# Shaping a nanobody against a bacterial thioredoxin

The target is thioredoxin from Sandaracinus amylolyticus, and the binder is a nanobody of 122 residues. Every structure and every shift in binding described here comes from computation, not measurement.

Target sequence: MTKHLISVDDLGFDVDVLGSELPVLVEATSRWCGPCRAQHVILERIAAQLAGRVRVVLLDIEQAPVTTVRLGIRGTPTIMLFAGGREIARQTGLTPETIVRRMIEPALAA

Starting nanobody: QVQLQESGGGLVQAGGSLRLSCAASGRHFPSVSFGWFRQAPGKEREFVAAVRGAGPRGYNADSVKGRFTISRDNAKNTVSLQMNSLKPEDTAVYYCAARVGFKSYEERKFYWGQGTQVTVSS

Co-folded model of the target and the binder:
């Protein structure tokens, strides 16, 4: 159970990600994605440490086909950072915590 | 297991208004989140508006902000889309979508309606 991660789908993406006042870190995930388990652990730590400063969400590509096409997601995990209603960074594949934190830092400074 | 029925599409002149409606039939426990999407010829289906769970607040895509208003009737599990100041670029098939929150994995499904054509003439 992920305490700090929420799931978004095609109905929630614009509301919870693009409409968020906080920067939003999105993991595109799938239940058939082995590396995604490791990515979830990393993202839970980040979500806990940055609660109130960054929102972290999971996008299940099986449950969000419209958004998957819209964002051009080609594989899982894919880590995307949104701020001000726009995607500002992306990493494809299992992404180490240090790199995820580096992705986020510009949005925290702004 | 959940069926969505759209109504209200049609032909309208630019600058005009149209109201779409969508009803969910079937099992509706717990609360339903509703949304509207659209797909123009040769384009990908895109988000238009949504209202989550039991909350009263709707959210709109930037392309329709100020012109479209989503509203819901929680007692009837219906959602409407009021479309004002219509433009030719709003021409598309409009789809109602629902996420029904059941407790089991197999019951948490995202459902689409059949779509209703909206055509805005210049």
């Amino acid at each position: 159970m992920t305490k700090h991660l929420i799931s978004v789908d095609d109905l929630g993406f614009d509301v919870d990600v693009l409409g968020s006042e906080l920067p939003v870190l999105v993991e595109a995930t799938s239940r058939w994605c082995g590396p995604c388990r490791a990515q979830h652990v990393i993202l839970e730590r980040i979500a806990a440490q940055l609660a109130g400063r960054v929102r972290v969400v999971l996008l299940d590509i099986e449950q969000a086909p419209v958004t998957t096409v819209r964002l051009g997601i080609r594989g899982t995990p894919t880590i995307m950072l949104f701020a001000g209603g726009r995607e500002i960074a992306r990493q494809t594949g299992l992404t180490p915590e240090t790199i995820v934190r580096r992705m986020i830092e510009p949005a925290l400074a702004a | 297991q959940v069926q969505l029925q759209e109504s209200g599409g049609g032909l309208v002149q630019a600058g005009g208004s149209l109201r779409l409606s969508c009803a969910a039939s079937g099992r509706h426990f717990p609360s339903v989140s509703f949304g509207w999407f659209r797909q123009a010829p040769g384009k990908e289906r895109e988000f238009v508006a949504a209202v989550r769970g039991a909350g009263p607040r709707g959210y709109n895509a930037d392309s329709v902000k100020g012109r479209f208003t989503i509203s819901r009737d929680n007692a009837k599990n219906t959602v409407s889309l009021q479309m004002n100041s219509l433009k030719p670029e709003d021409t598309a098939v409009y789809y109602c979508a629902a996420r029904v929150g059941f407790k089991s994995y197999e019951e948490r499904k995202f459902y689409w309606g059949q779509g209703t054509q909206v055509t805005v003439s210049s």

Numbering is sequential along each chain, with no antibody scheme applied.

The starting design sits against a helical stretch of the target. The nanobody's Ser33, Phe37 and Phe110 gather around the target's Leu11, while its Phe47 meets Asp14 and its Arg52 and Tyr59 lie against Val15. Salt bridges join the binder's Arg52 to the target's Asp16, and its Arg99 to Asp9. To one side, the framework's Phe37, Glu44, Arg45 and Trp112 cover the target's Val66 and Val69.

## 1. Positions 33, 35, 52 and 110

With phenylalanine in place of Ser33, tyrosine in place of Gly35, leucine in place of Arg52 and lysine in place of Phe110, predicted affinity falls. No reliable pose emerges. All but position 52 bordered the target's Leu11, so new bulk and charge may crowd that greasy side chain. Leucine also cannot keep the salt bridge to the target's Asp16.

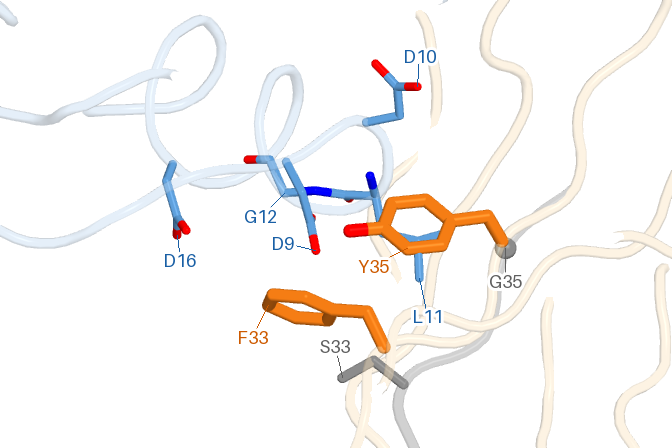
Phenylalanine in place of Ser33 and tyrosine in place of Gly35, overlaid on the earlier pose near the target's Asp9, Leu11 and Asp16, with old side chains gray, new ones orange and target residues blue. These views use one predicted model apiece and draw its polar contacts as dashes; a bond that most other predictions lack is treated as absent in the text.

## 2. Positions 34, 35, 105 and 110

Combining tyrosine in place of Phe34, leucine in place of Gly35, glycine in place of Tyr105 and proline in place of Phe110 is predicted to be unfavorable for binding. The placement becomes uncertain. The binder gives up the rings that lay against the target's Arg31 and its Asp9 to Leu11 stretch, though no single change can be blamed.

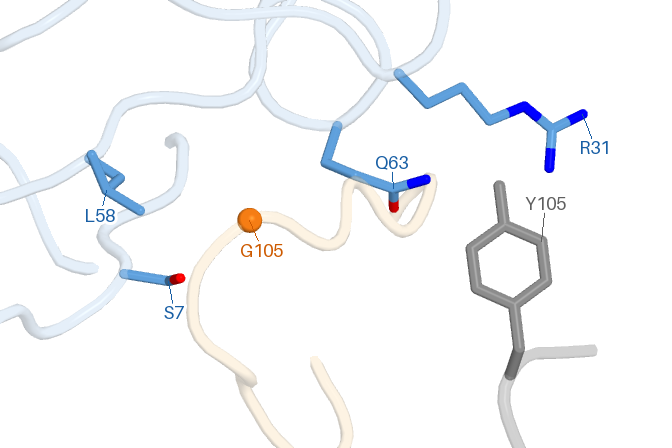
Glycine in place of Tyr105, overlaid on the earlier pose near the target's Ser7, Arg31 and Gln63.

## 3. Positions 35 and 108

With arginine in place of Gly35 and lysine in place of Arg108, the modelled interaction suffers. The variant finds no dependable pose. The swap at 108 keeps the charge of a residue that only grazed the target's Gln63, so the likelier culprit is a long, charged side chain beside the target's Leu11.

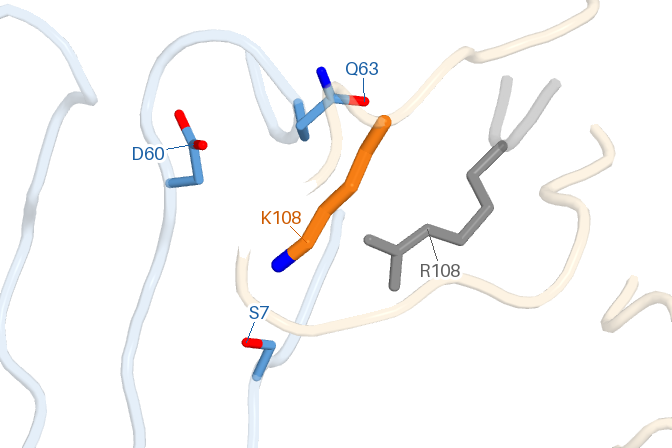
Lysine in place of Arg108, overlaid on the earlier pose near the target's Ser7, Asp60 and Gln63.

## 4. Positions 31, 33, 50 and 110

For isoleucine in place of Ser31, isoleucine in place of Ser33, glycine in place of Ala50 and leucine in place of Phe110, the predicted direction of binding is sharply upward. This becomes the best design so far.

In CDR1, Ile31 makes no lasting contact, while Ile33 offers the target's Leu11 a hydrophobic partner where there was a small polar one. In CDR3, Leu110 keeps the contacts with the target's Asp9, Asp10 and Leu11. The framework's Phe47 newly reaches the target's Leu11 and Val15, perhaps because losing the methyl group at 50 lets the helix settle closer. The four changes share the credit.

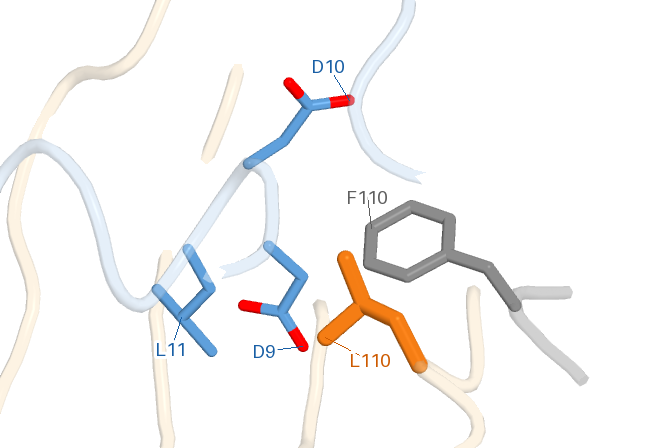
Leucine in place of Phe110, beside the target's Asp9, Asp10 and Leu11.

## 5. Positions 59 and 110

Under methionine in place of Tyr59 and phenylalanine in place of Leu110, computed affinity drops steeply. No trustworthy pose remains. The binder's Tyr59 had spread across the target's Asp14, Val15, Leu18 and Gly19, a surface that a thin, flexible methionine may cover poorly. Restoring Phe110 could also undo part of the previous gain.

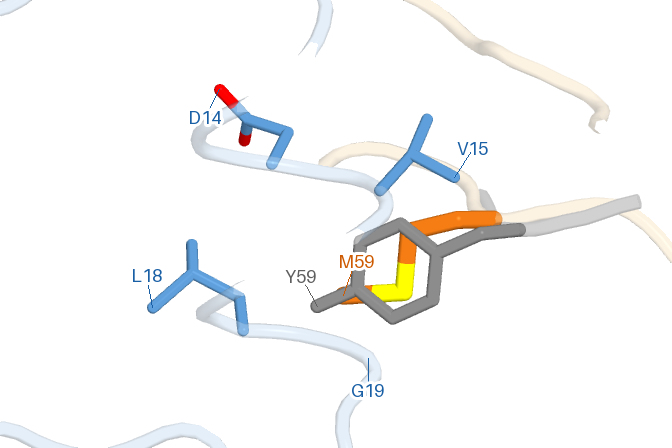
Methionine in place of Tyr59, near the target's Asp14, Val15, Leu18 and Gly19.

## 6. Positions 35 and 50

Valine in place of Gly35 with arginine in place of Gly50 is strongly unfavorable for predicted binding. The complex loses its defined arrangement. These glycines lightly touched the target's Leu11 and Val15, respectively, and side chains here probably fill space that the helix needs.

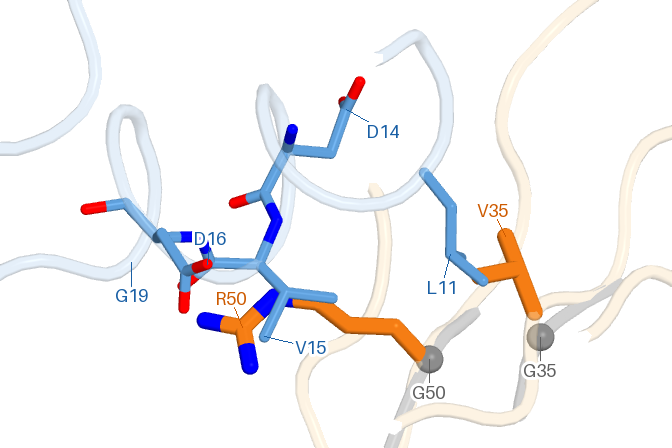
Valine in place of Gly35 and arginine in place of Gly50, overlaid on the earlier pose near the target's Leu11, Val15 and Asp16.

## 7. Positions 52 and 108

With lysine in place of Arg52 and tyrosine in place of Arg108, the predicted interaction benefits, and both changes are carried forward.

Lys52 does what arginine did in CDR2, resting on the target's Val15 and pairing its positive charge with Asp16. Tyr108 has no steady contact, where arginine had brushed the target's Ser7 and Asp9. Elsewhere, the binder's Ile33 reaches the target's Val15 and its Arg99 forms a hydrogen bond to the backbone of Ser7, while its Tyr105 leaves Gln63. The gain may come from these indirect adjustments.

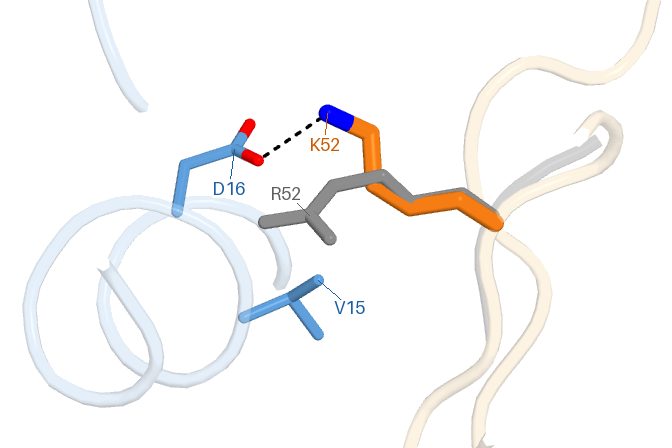
Lysine in place of Arg52, beside the target's Val15 and Asp16.

## 8. Positions 33, 35, 50 and 99

Leucine in place of Ile33, serine in place of Gly35, alanine in place of Gly50 and leucine in place of Arg99 send predicted binding far downward. No convincing pose is found. Both glycines facing the helix gain side chains, and Leu99 cannot supply arginine's hydrogen bond to the target's Ser7. Either could matter, as could the new shape at 33.

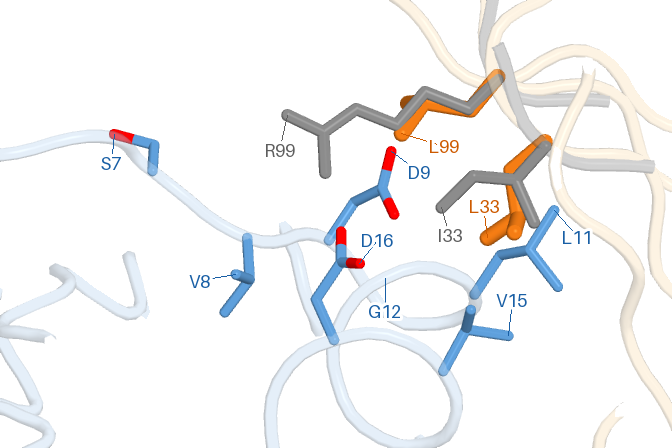
Leucine in place of both Ile33 and Arg99, overlaid on the earlier pose near the target's Ser7, Asp9, Leu11 and Val15.

## 9. Positions 33 and 99

Under threonine in place of Ile33 and tyrosine in place of Arg99, expected affinity falls a long way. The pose is again unresolved. Threonine brings less hydrophobic surface to the target's Leu11 and Val15, and tyrosine removes a positive charge beside its Asp9. Both are plausible costs.

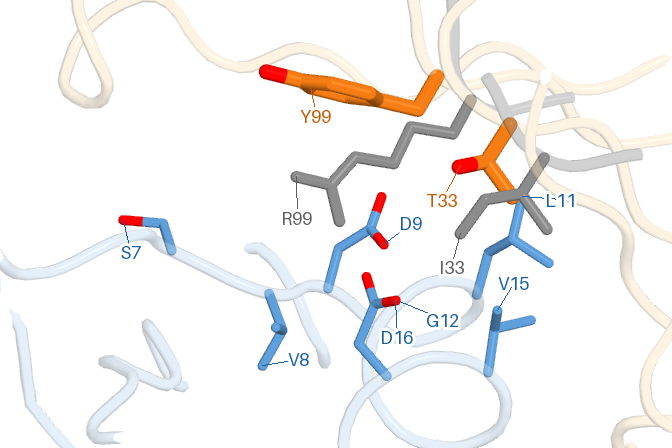
Threonine in place of Ile33 and tyrosine in place of Arg99, near the target's Ser7, Asp9, Leu11 and Val15.

## 10. Positions 35 and 59

Pairing lysine in place of Gly35 with glutamate in place of Tyr59 is predicted to be very unfavorable for binding. The nanobody cannot be placed with confidence. Lysine would put a charge by the target's Leu11, while glutamate replaces a broad ring with an acid that the target's Asp14 may repel.

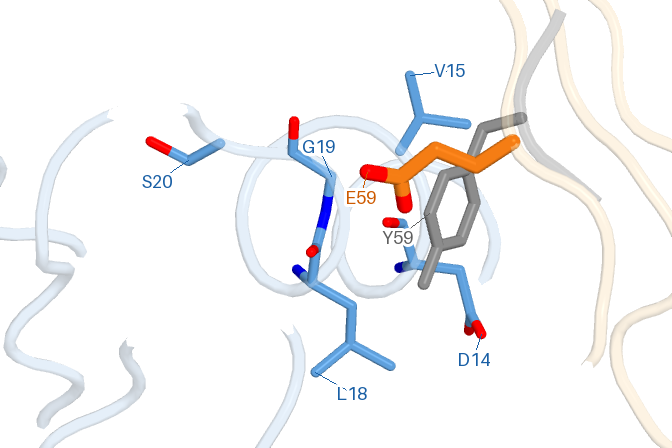
Glutamate in place of Tyr59, overlaid on the earlier pose near the target's Asp14, Leu18 and Gly19.

## 11. Positions 59 and 97

With alanine in place of Tyr59 and isoleucine in place of Ala97, the computed interaction suffers badly. No clear pose survives. Alanine is probably too short to cover the target's Asp14, Leu18 and Gly19, while isoleucine adds bulk where the binder's Ala97 already skimmed the target's Leu11.

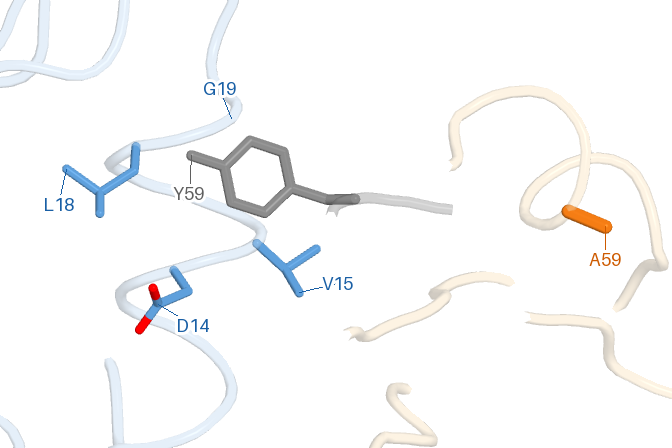
Alanine in place of Tyr59, overlaid on the earlier pose near the target's Asp14, Leu18 and Gly19.

## 12. Position 50

For serine in place of Gly50, predicted binding heads steeply downward. Ser50 makes only glancing contact with the target's Leu11 and Val15, but the binder's Phe47 loses both, and its Ile33 loses Val15. New contacts from the binder's Tyr59 to Val15 and Ala97 to Leu11 do not compensate. This lone change suggests that even a small side chain at 50 props the hydrophobic surfaces apart.

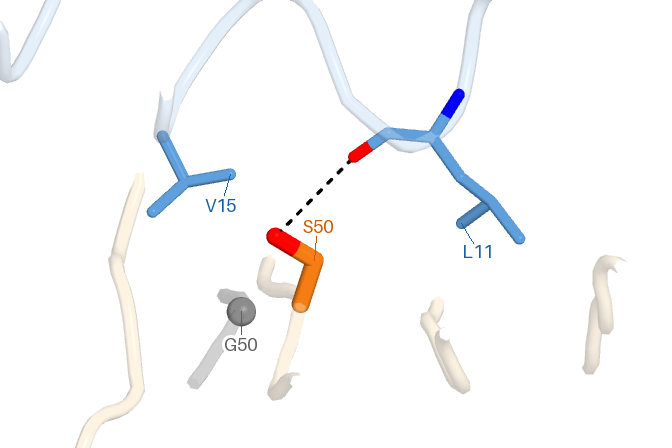
Serine in place of Gly50, beside the target's Leu11 and Val15.

## 13. Position 105

Under glutamate in place of Tyr105, modelled affinity declines. The tyrosine just brushed the target's Ser7, and glutamate holds no contact. The binder's Arg99 trades its hydrogen bond to the target's Ser7 for a salt bridge with Asp16. That exchange may be the cost, or an added negative charge may suit this acidic surface poorly.

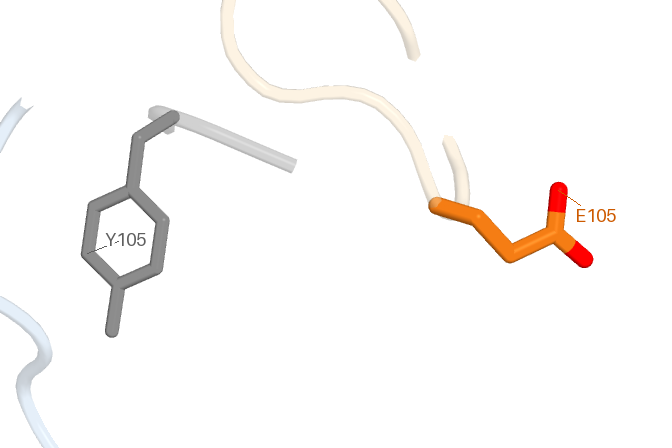
Glutamate in place of Tyr105, with the earlier binder overlaid on the new pose and no target residue close enough to draw.

## 14. Position 35

Tyrosine in place of Gly35, on its own, is highly unfavorable for predicted binding. It is enough to leave the variant without a credible pose. A large ring probably collides with the target's Leu11, and crowding here would fit every earlier substitution at this position.

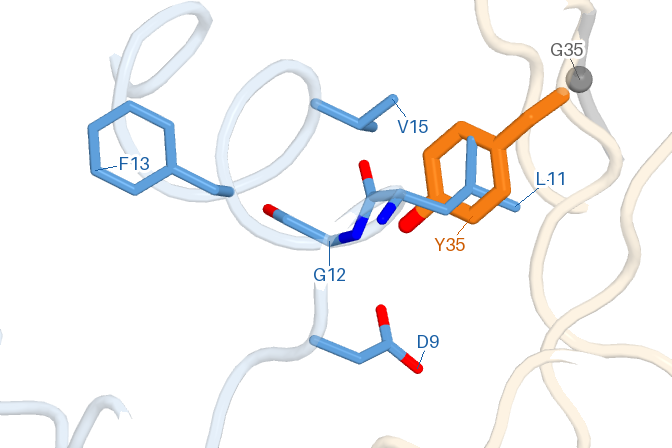
Tyrosine in place of Gly35, overlaid on the earlier pose near the target's Leu11, Gly12 and Val15.

## 15. Positions 50 and 105

With alanine in place of Gly50 and glutamate in place of Tyr105, the predicted interaction suffers heavily. Glu105 again holds no contact. Ala50 grazes the target's Leu11 and Val15, and the binder's Phe47 loses both, just as with serine. The binder's Tyr59 also shifts from the target's Leu18 to Val15. Since glutamate alone cost less, the added methyl group probably contributes.

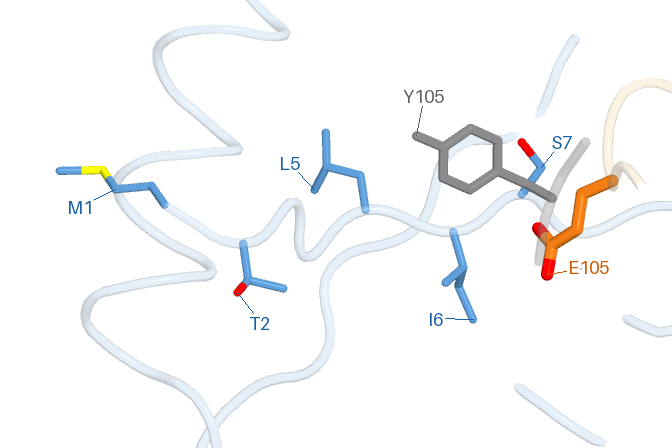
Glutamate in place of Tyr105, near the target's Leu5, Ile6 and Ser7.

## 16. Position 101

For leucine in place of Gly101, the computed direction of binding is upward, making this the best design so far. Neither residue has a steady contact with the target, so the contacts do not explain the gain. Leucine might restrain the CDR3 loop, but that is a guess.

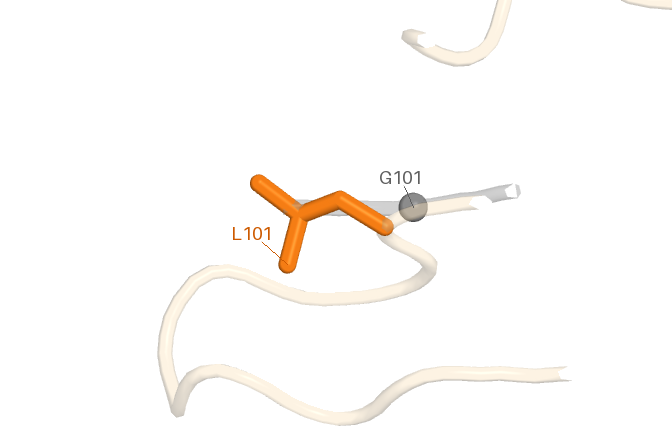
Leucine in place of Gly101, with no target residue close enough to draw.

## 17. Position 55

Under serine in place of Gly55, predicted affinity stays about level. This CDR2 position has no lasting contact with the target before or after, which may explain its tolerance. The change is not kept.

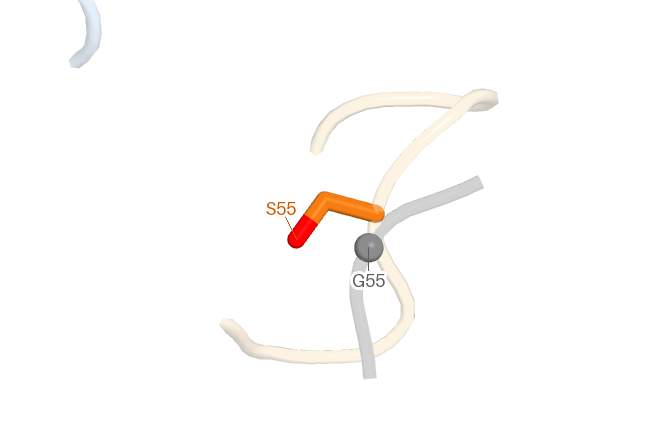
Serine in place of Gly55, with no target residue near enough to show.

## 18. Positions 33, 59, 106 and 108

Together, serine in place of Ile33, leucine in place of Tyr59, aspartate in place of Glu106 and methionine in place of Tyr108 are unfavorable for modelled binding.

Ser33 only skims the target's Leu11, Leu59 rests lightly on its helix, and positions 106 and 108 lose faint contacts with its Ile6. The binder's Phe47 comes away from the target's Leu11 and Val15, while its Arg99 leaves Ser7 for Leu11, Gly12 and Asp16. Thinner packing along the helix is a likely cause.

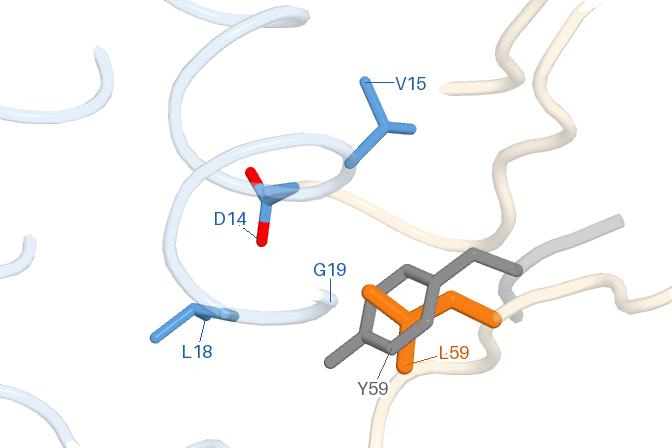
Leucine in place of Tyr59, near the target's Asp14, Val15, Leu18 and Gly19.

## 19. Position 110

With isoleucine in place of Leu110, the predicted interaction suffers greatly. Isoleucine keeps the contacts with the target's Asp9 and Leu11 and adds Asp10, yet the binder's Phe47 loses Leu11. Isoleucine branches closer to the backbone than leucine, which may nudge the helix out of its seat.

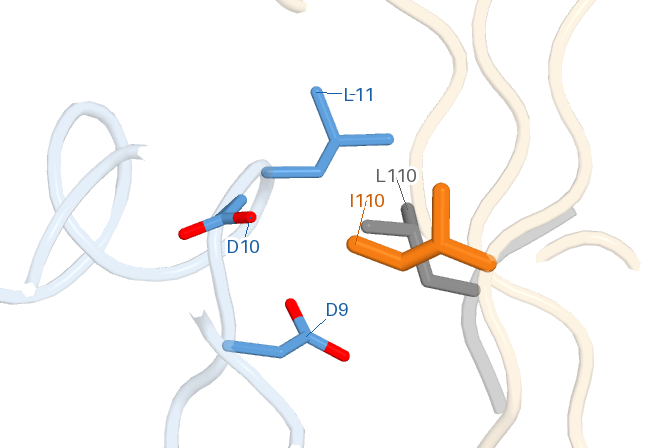
Isoleucine in place of Leu110, beside the target's Asp9, Asp10 and Leu11.

## The final design

The best design overall is variant 16, which has a confident modelled interface and is predicted to bind far better than the start. It carries Ile31, Ile33, Gly50 and Leu110 from variant 4, Lys52 and Tyr108 from variant 7, and Leu101.

Final nanobody: QVQLQESGGGLVQAGGSLRLSCAASGRHFPIVIFGWFRQAPGKEREFVAGVKGAGPRGYNADSVKGRFTISRDNAKNTVSLQMNSLKPEDTAVYYCAARVLFKSYEEYKLYWGQGTQVTVSS

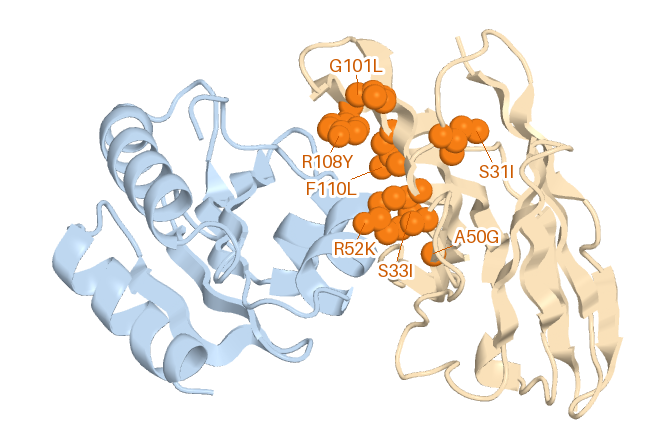
The whole final complex, with the target pale blue, the binder pale orange and the side chains that differ from the start shown as orange spheres.

## What this target wants

The predictions favor a close hydrophobic fit around the target's Leu11 and Val15. The binder's Ile33 and Phe47 meet both, while Phe37 and Leu110 close in on Leu11. Shape matters too, since isoleucine is a poor substitute at 110. Glycines at 35 and 50 appear to leave room for the helix.

Around that center, the predictions favor positive side chains facing the target's acids: Lys52 for Asp16, and Arg99 for Asp9 and the backbone of Ser7. A broad ring at 59 covers the target's Asp14, Leu18 and Gly19, although Tyr59, like Ile33 and Arg99, was only ever replaced alongside other residues. The framework's Glu44 and Arg45 rest on the target's Val69 and Val66 and were never varied.

The predictions argue against side chains at binder positions 35 and 50, small polar residues at 33, and glutamate at 105. Above all, they disfavor changes that pull the binder's Phe47 off the target's Leu11, even when new contacts appear elsewhere.